# Shaping a minibinder against a DUF192 protein

Our starting design is a 93-residue minibinder that lays two helices against its target, a DUF192 domain-containing protein from Bdellovibrionales.

Target: MAQLKNLTKNQIITAKVIEARTFWERSKGLLGRDGIDRDTSMWIHQCPSIHTFFMRFTIDAVFVDHQLKVTSIKDKIPPGRITVPTFGSSSVFEMAAGLAREMNIQVGDQLHVGD

Starting design: SLSDEELAWAVEAGKERLESLREVAPEIEEQVKGRSEADRKRQYGYLRMHFFDFLEFLDMYIEEAKNNPKLRAQLKEIKKNAKELMKEVFANQ

Structure prediction before any mutation:
Amino acid sequence: MAQLKNLTKNQIITAKVIEARTFWERSKGLLGRDGIDRDTSMWIHQCPSIHTFFMRFTIDAVFVDHQLKVTSIKDKIPPGRITVPTFGSSSVFEMAAGLAREMNIQVGDQLHVGD
Amino acid sequence: SLSDEELAWAVEAGKERLESLREVAPEIEEQVKGRSEADRKRQYGYLRMHFFDFLEFLDMYIEEAKNNPKLRAQLKEIKKNAKELMKEVFANQ
């Protein structure tokens, strides 16, 4: 089971990573849900811009470059929002609202996905 | 099948999401002003994907509304307005 780790802070952010290759795949996976489990993050490959269209819950989003270095953090994105993509970002991890602050994730942190 | 309450929620949510797309479009243009053609195409490409996701959700709700003509018509109007906004936003992209 792949984990999301912060190598800069030597911590596990989430014990489980679910990968989505397209944003539509991510959107379908969240339909009817009331949240993302705190031990799970969703990694959307090659889509550094997100929306919360038709979602019913708030999320955190951690944007990374192609080497998984944190480029931007959007905490507590409410339903019905869209982000302006930032230059330098290549993908994003979506996770439970409040987790990014709780784990003190910061721009420049080096992340890793693996066992 | 979706309830009339869920369909009514989807109509109101759809209006709000359409307005969100309208608001973000000029922010993308400001962000890419003076940037390379590759940067411009990348950023507008992400916005285009969000429009397509929006249209996919609207199509799903339109199908779910086949037994509620009034709400179905409102969803179709939102879709029409989304397509018109796409034409405006991507006219030169």

The binder's first helix runs from target Arg56 and Phe54 past Ile82 to Phe87. Its second returns from target Phe87 across Ser49 and His51 toward Trp24. All structures and binding effects here are computed, not measured. Each variant is compared with the template, the best design so far.

## M49F/F57W

Does M49F/F57W disrupt association with the target? Yes, severely, by prediction. On the second helix, Met49 only grazes target Phe23 and Cys47, while Phe57 nestles against target Trp24, Ser27 and Phe54. Larger rings may crowd these sites, but the variant cannot be placed reliably.

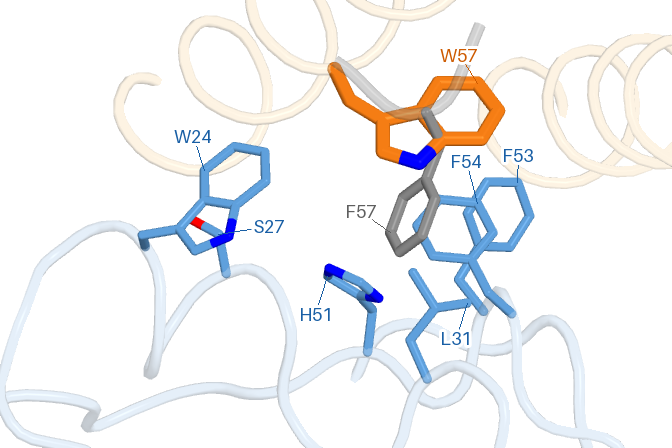
F57W, with the old side chain gray, the new one orange, and target residues including Trp24, Ser27 and Phe54 blue. Here and below, any dashes link polar atoms that lie close in one sampled model; the text follows the consensus of the predictions, so the two can differ.

## D39E/M60R

Consider D39E/M60R. Does it raise, lower or preserve binding? It lowers predicted binding. On the second helix, Asp39 meets target Phe87 and Met60 meets target Leu31. The new arrangement is uncertain, though a charged arginine plausibly suits leucine less than methionine does.

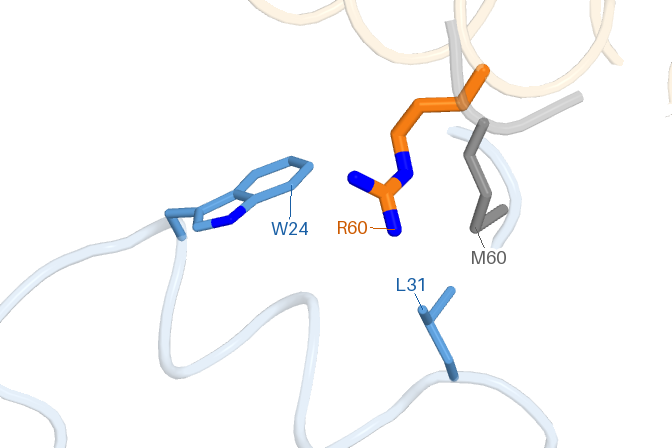
M60R beside target Trp24 and Leu31.

## D39L/F54L

Is D39L/F54L a better, worse or equivalent binder? Far worse, as modelled. Besides changing the neighbour of target Phe87, it removes the binder's Phe54 ring from target Phe53 and Phe54. Lost aromatic packing could be responsible, but no dependable structure shows this.

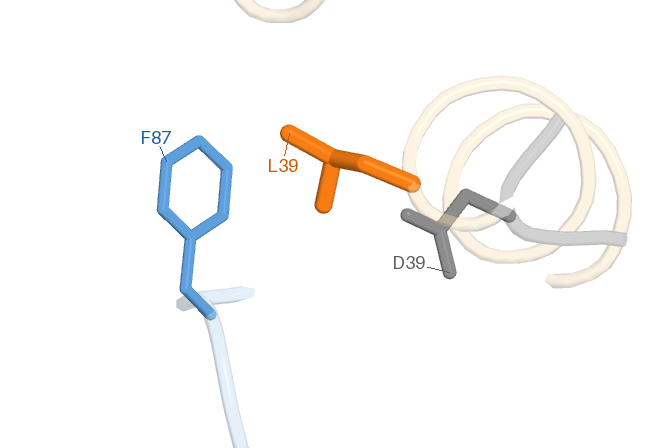
D39L beside target Phe87.

## R35L/Y46Q

Would you estimate that R35L/Y46Q strengthens, weakens or preserves binding? It weakens it, by the computed estimate. Arg35, in a binder loop, rests against target Phe87, and binder Tyr46 covers target Pro48, Ser49 and Pro85. Aromatic rings pair well with prolines, so glutamine may be a poor stand-in, though its placement is unresolved.

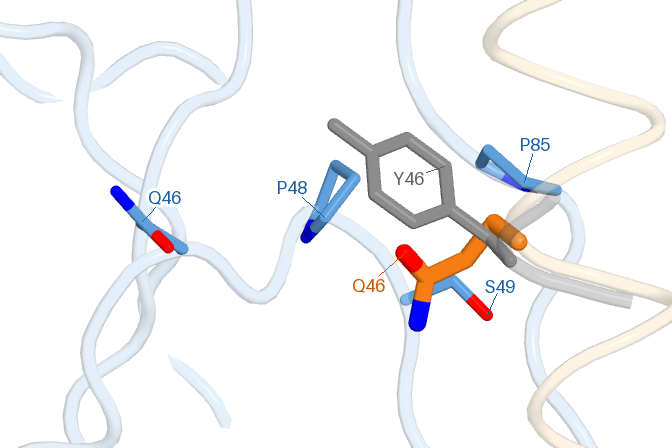
Y46Q near target Pro48, Ser49 and Pro85.

## L47E/F57A

Up, down or flat: binding after L47E/F57A? Down, in the prediction, with no clear docking position. Alanine cannot fill the space binder Phe57 occupies by target Trp24 and Phe54. Binder Leu47 has no lasting target contact, but a charge there might unsettle the fold.

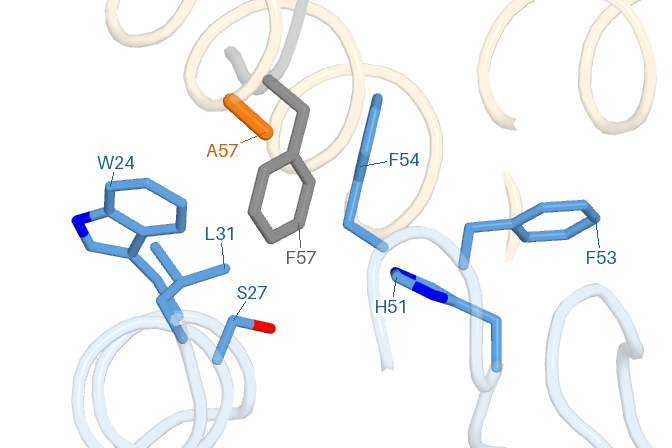
F57A near target Trp24, Ser27 and Phe54.

## D39E/F57L

Would you call D39E/F57L a stronger or weaker binder? Much weaker, as computed. The acid beside target Phe87 lengthens, and the ring beside target Trp24 disappears. Hydrophobicity alone may not suffice at binder position 57, but paired substitutions and an uncertain structure leave that open.

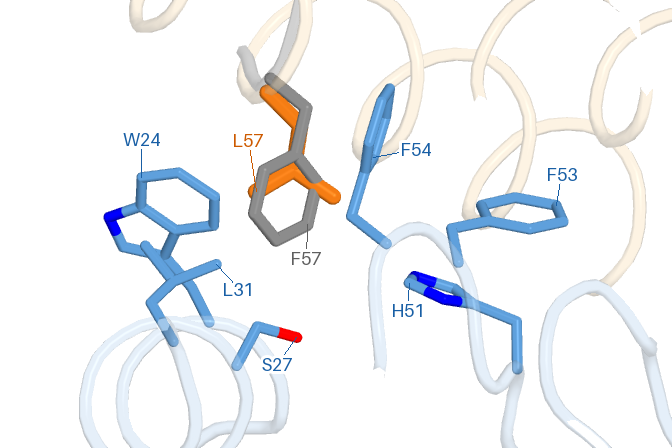
F57L near target Trp24, Ser27 and Phe54.

## A10L/Q43L

Does A10L/Q43L disrupt association? Yes, it is predicted to, and the complex is poorly defined. Binder Gln43 lies against target Pro85 and Phe87 and hydrogen-bonds to the Pro85 backbone, which leucine's side chain cannot do. Binder Ala10 just brushes target Phe54, where added bulk may not fit.

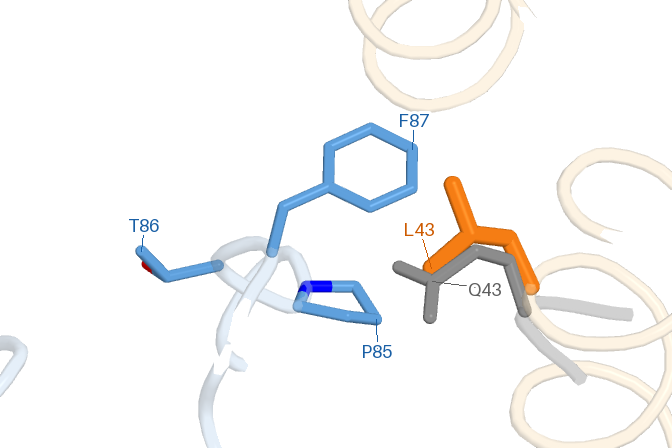
Q43L beside target Pro85, Thr86 and Phe87.

## R42H/Q43L

Does R42H/Q43L raise, lower or preserve binding? It lowers modelled binding, again without a trustworthy placement. Binder Arg42 has no stable target partner. Since Q43L recurs in a different pairing, suspicion falls on losing the bond to target Pro85, though neither variant isolates it.

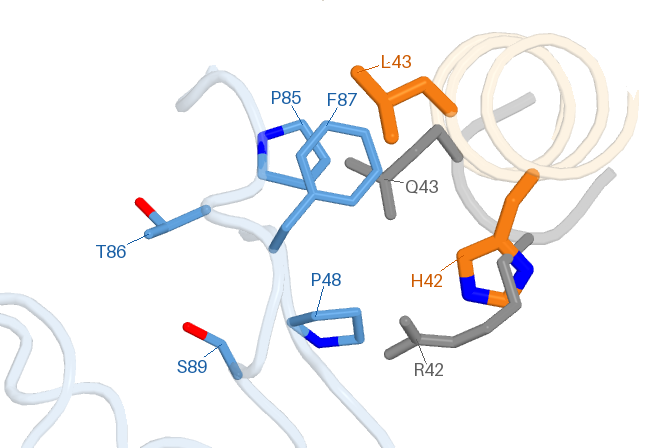
R42H/Q43L near target Pro48, Pro85 and Phe87.

## W9F/Q31M

Evaluate W9F/Q31M: better, worse or equivalent? Far worse, by prediction. On the first helix, Trp9 covers target Phe54 and Arg56, while Gln31 bonds to the backbone of target Pro85 and touches Phe87. A smaller ring and a missing amide could loosen both ends, although the new contacts are unknown.

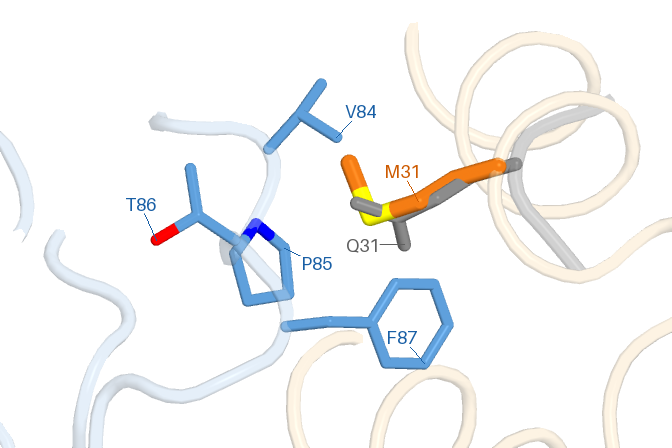
Q31M, laid onto the earlier design's pose, near target Val84, Pro85 and Phe87.

## A13E/H50N

What is your estimate for A13E/H50N: binding strengthened, weakened or preserved? Weakened, as calculated. Binder Ala13 sits against target Phe54, an unpromising place for a charge. Binder His50 hydrogen-bonds to target Ser49 and touches Ile50, His51 and Ile82. Asparagine may not span that patch, but no reliable geometry emerges.

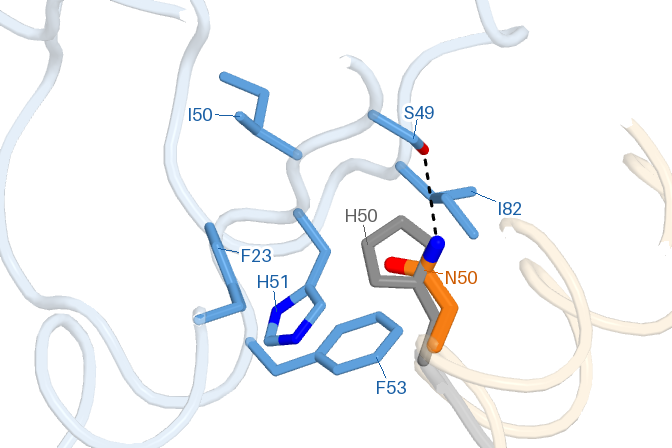
H50N among target Ser49, Ile50, His51 and Ile82.

## E16P/K66R

Does binding go up, go down or stay flat after E16P/K66R? Sharply up, in the prediction, and this variant becomes the template. Neither position 16, in the first helix, nor 66, in a binder loop, holds the target before or after. Elsewhere, binder Arg17 gains contact with target Phe54, and binder Glu6 loses its salt bridge to target Arg56. These contacts hardly explain the gain; proline may adjust the helix's shape.

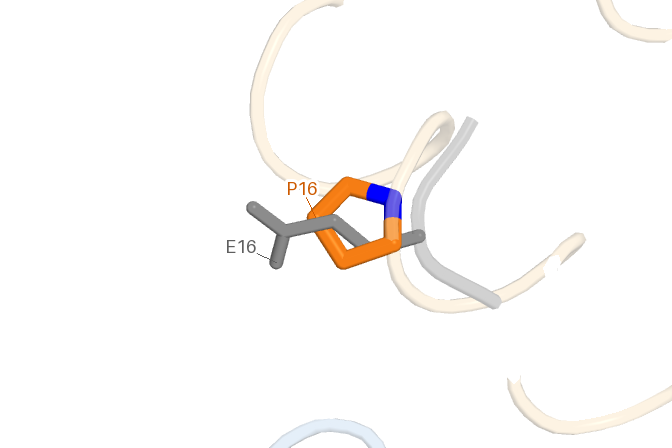
E16P, with no target residue close enough to be drawn.

## R17G/N67D

With R17G/N67D, is the binder stronger or weaker? Much stronger, as modelled, and both substitutions join the template. Binder Arg17 contacts target Phe53, Phe54 and Gly80 and bonds to the Met55 backbone, whereas glycine only skims Phe53 and Gly80. Binder loop position 67 has no steady target contact either way.

Meanwhile, binder Ser20 moves its hydrogen bond from the backbone of target Gly80 to that of Ile82 and meets Arg81, and binder Leu58 reaches target Phe54. Removing a long side chain may let the helices settle better, though N67D could also contribute.

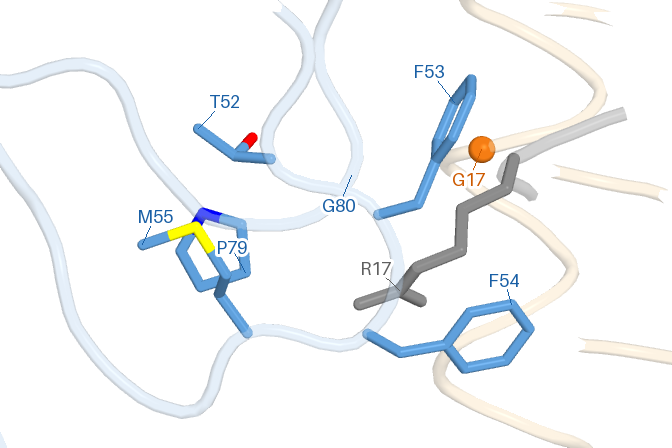
R17G near target Phe53, Phe54, Met55 and Gly80.

## Q31Y/H50L

Does Q31Y/H50L disrupt association? Yes, badly, by prediction. Binder Tyr31 loses glutamine's bond to target Pro85 and makes only glancing contact. Binder Leu50 still meets target His51 and Ile82 but gives up Ile50 and the bond to Ser49. Binder Ser20 also slips back to target Gly80. Those polar anchors may help hold the helices in register.

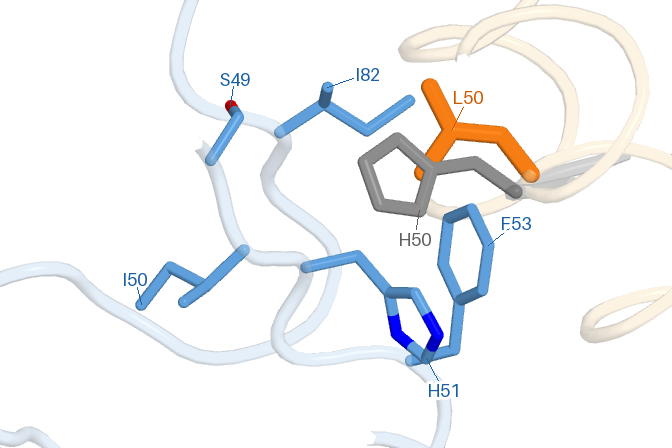
H50L among target Ser49, His51 and Ile82.

## S20D/F57Q

Consider S20D/F57Q. Is binding raised, lowered or preserved? Lowered, as computed. Binder Asp20 keeps the backbone bond to target Ile82, but both it and binder Val24 lose their packing there. Binder Gln57 retains target Phe54 while releasing Trp24, Ser27 and Leu31. These largely hydrophobic patches probably suit the more polar replacements poorly.

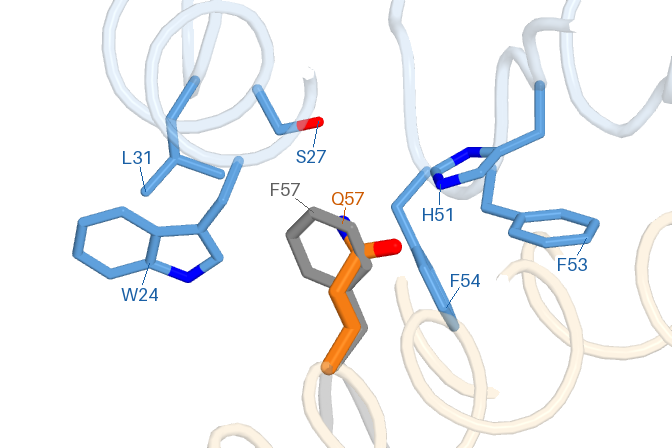
F57Q near target Trp24, Ser27, Leu31 and Phe54.

## E27D/R35I

Is E27D/R35I better, worse or equivalent? About equivalent in predicted binding, so the template stays. The shorter Asp27, on the first helix, scarcely reaches target Val84. Binder Ile35 still leans on target Phe87, although binder Asp39 no longer does. That ring seems to need a nearby surface more than a positive charge.

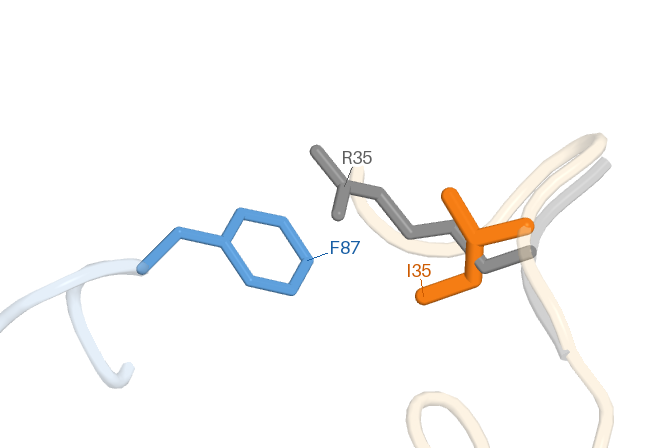
R35I beside target Phe87.

## G17F/V32F

Do you expect G17F/V32F to strengthen, weaken or preserve binding? It greatly weakens it, by the computed estimate. Both first-helix rings find partners: Phe17 meets target Phe53 and Ile82, and Phe32 meets target Pro85 and Phe87. Yet binder Ser20 leaves target Arg81 and switches its bond from Ile82 to Gly80, while binder Leu21 loses target Phe53. The added bulk apparently displaces a better fit.

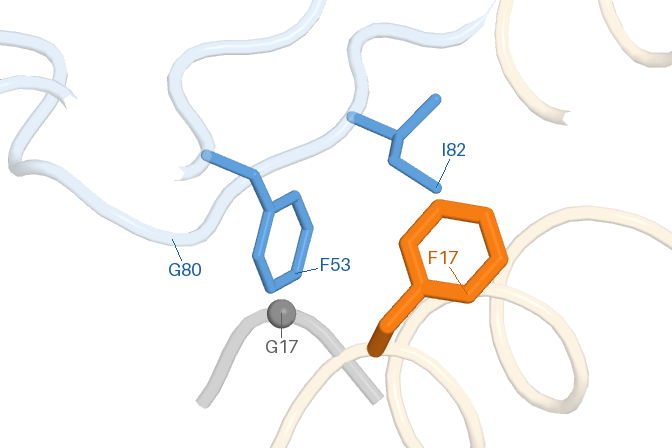
G17F near target Phe53, Gly80 and Ile82.

## E6Q/E27D

Up, down or flat: binding after E6Q/E27D? Essentially flat, as predicted, and the template is kept. Binder Glu6 by now only brushes target Arg56, so glutamine probably forfeits little by letting go. Binder Asp27 here maintains contact with target Val84.

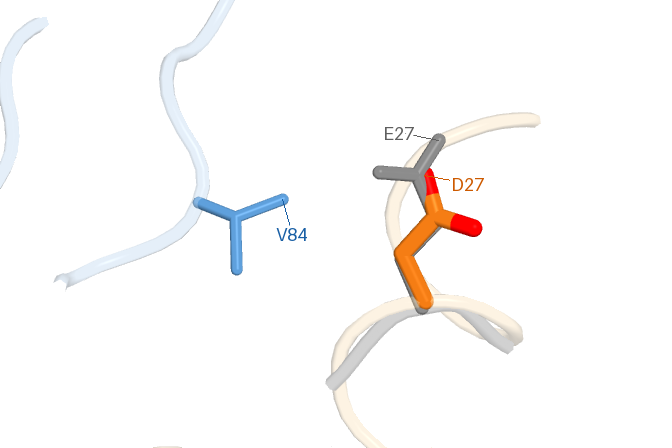
E27D beside target Val84.

## Q31N/R35I

Would Q31N/R35I make a stronger or weaker binder? Neither; modelled binding is comparable, and the pair is not carried forward. Binder Ile35 stays against target Phe87 as binder Asp39 loses it. Binder Asn31 only grazes the target, and neither it nor binder Gln43 bonds to target Pro85. Those backbone bonds therefore appear dispensable in this setting.

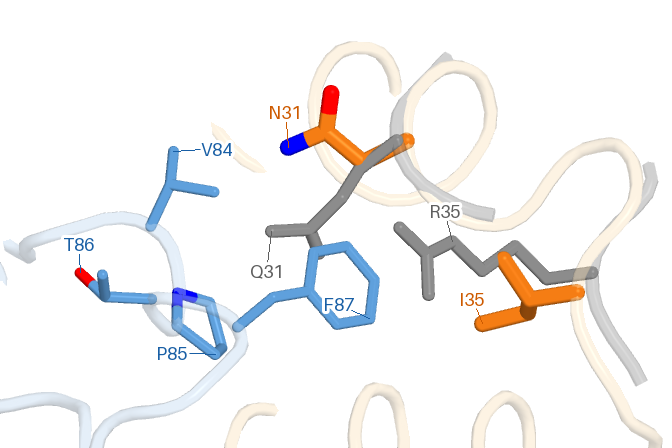
Q31N/R35I near target Val84, Pro85 and Phe87.

## What the target asks of a binder

The best design overall carries E16P/R17G/K66R/N67D. It is predicted to bind far better than the start, with a confidently modelled interface.

Final design: SLSDEELAWAVEAGKPGLESLREVAPEIEEQVKGRSEADRKRQYGYLRMHFFDFLEFLDMYIEEARDNPKLRAQLKEIKKNAKELMKEVFANQ

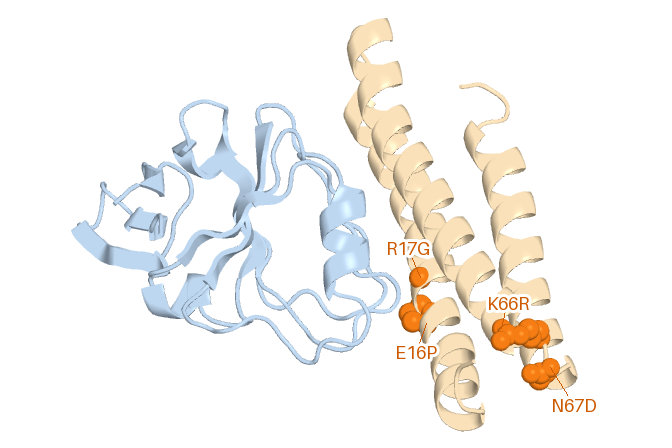
The final complex, with the target pale blue, the binder pale orange and side chains that differ from the start as orange spheres.

The predictions favor hydrophobic cover for target Phe53 and Phe54, supplied by binder Trp9, Ala13, Leu21, Phe54, Leu58 and Tyr61. Binder Phe57 extends that cover to target Trp24 and Leu31, and every variant replacing it fares worse, though always alongside another substitution.

Around target Ser49 and Ile82, they favor the binder's hydrogen-bonding His50 and Ser20, with nonpolar Val24 and a tiny Gly17 following Pro16. Toward target Pro85, they favor keeping the binder's aromatic Tyr46 and polar Gln43. Binder positions 6, 27 and 35 tolerate the replacements tried, and position 31 accepts a shorter amide.

They argue against bulky rings at binder positions 17 and 32 together, against trading the amides at 31 and 43 for hydrophobic side chains, and against putting charge on the target's hydrophobic patches. How the helices sit seems to matter more than giving every side chain something to touch.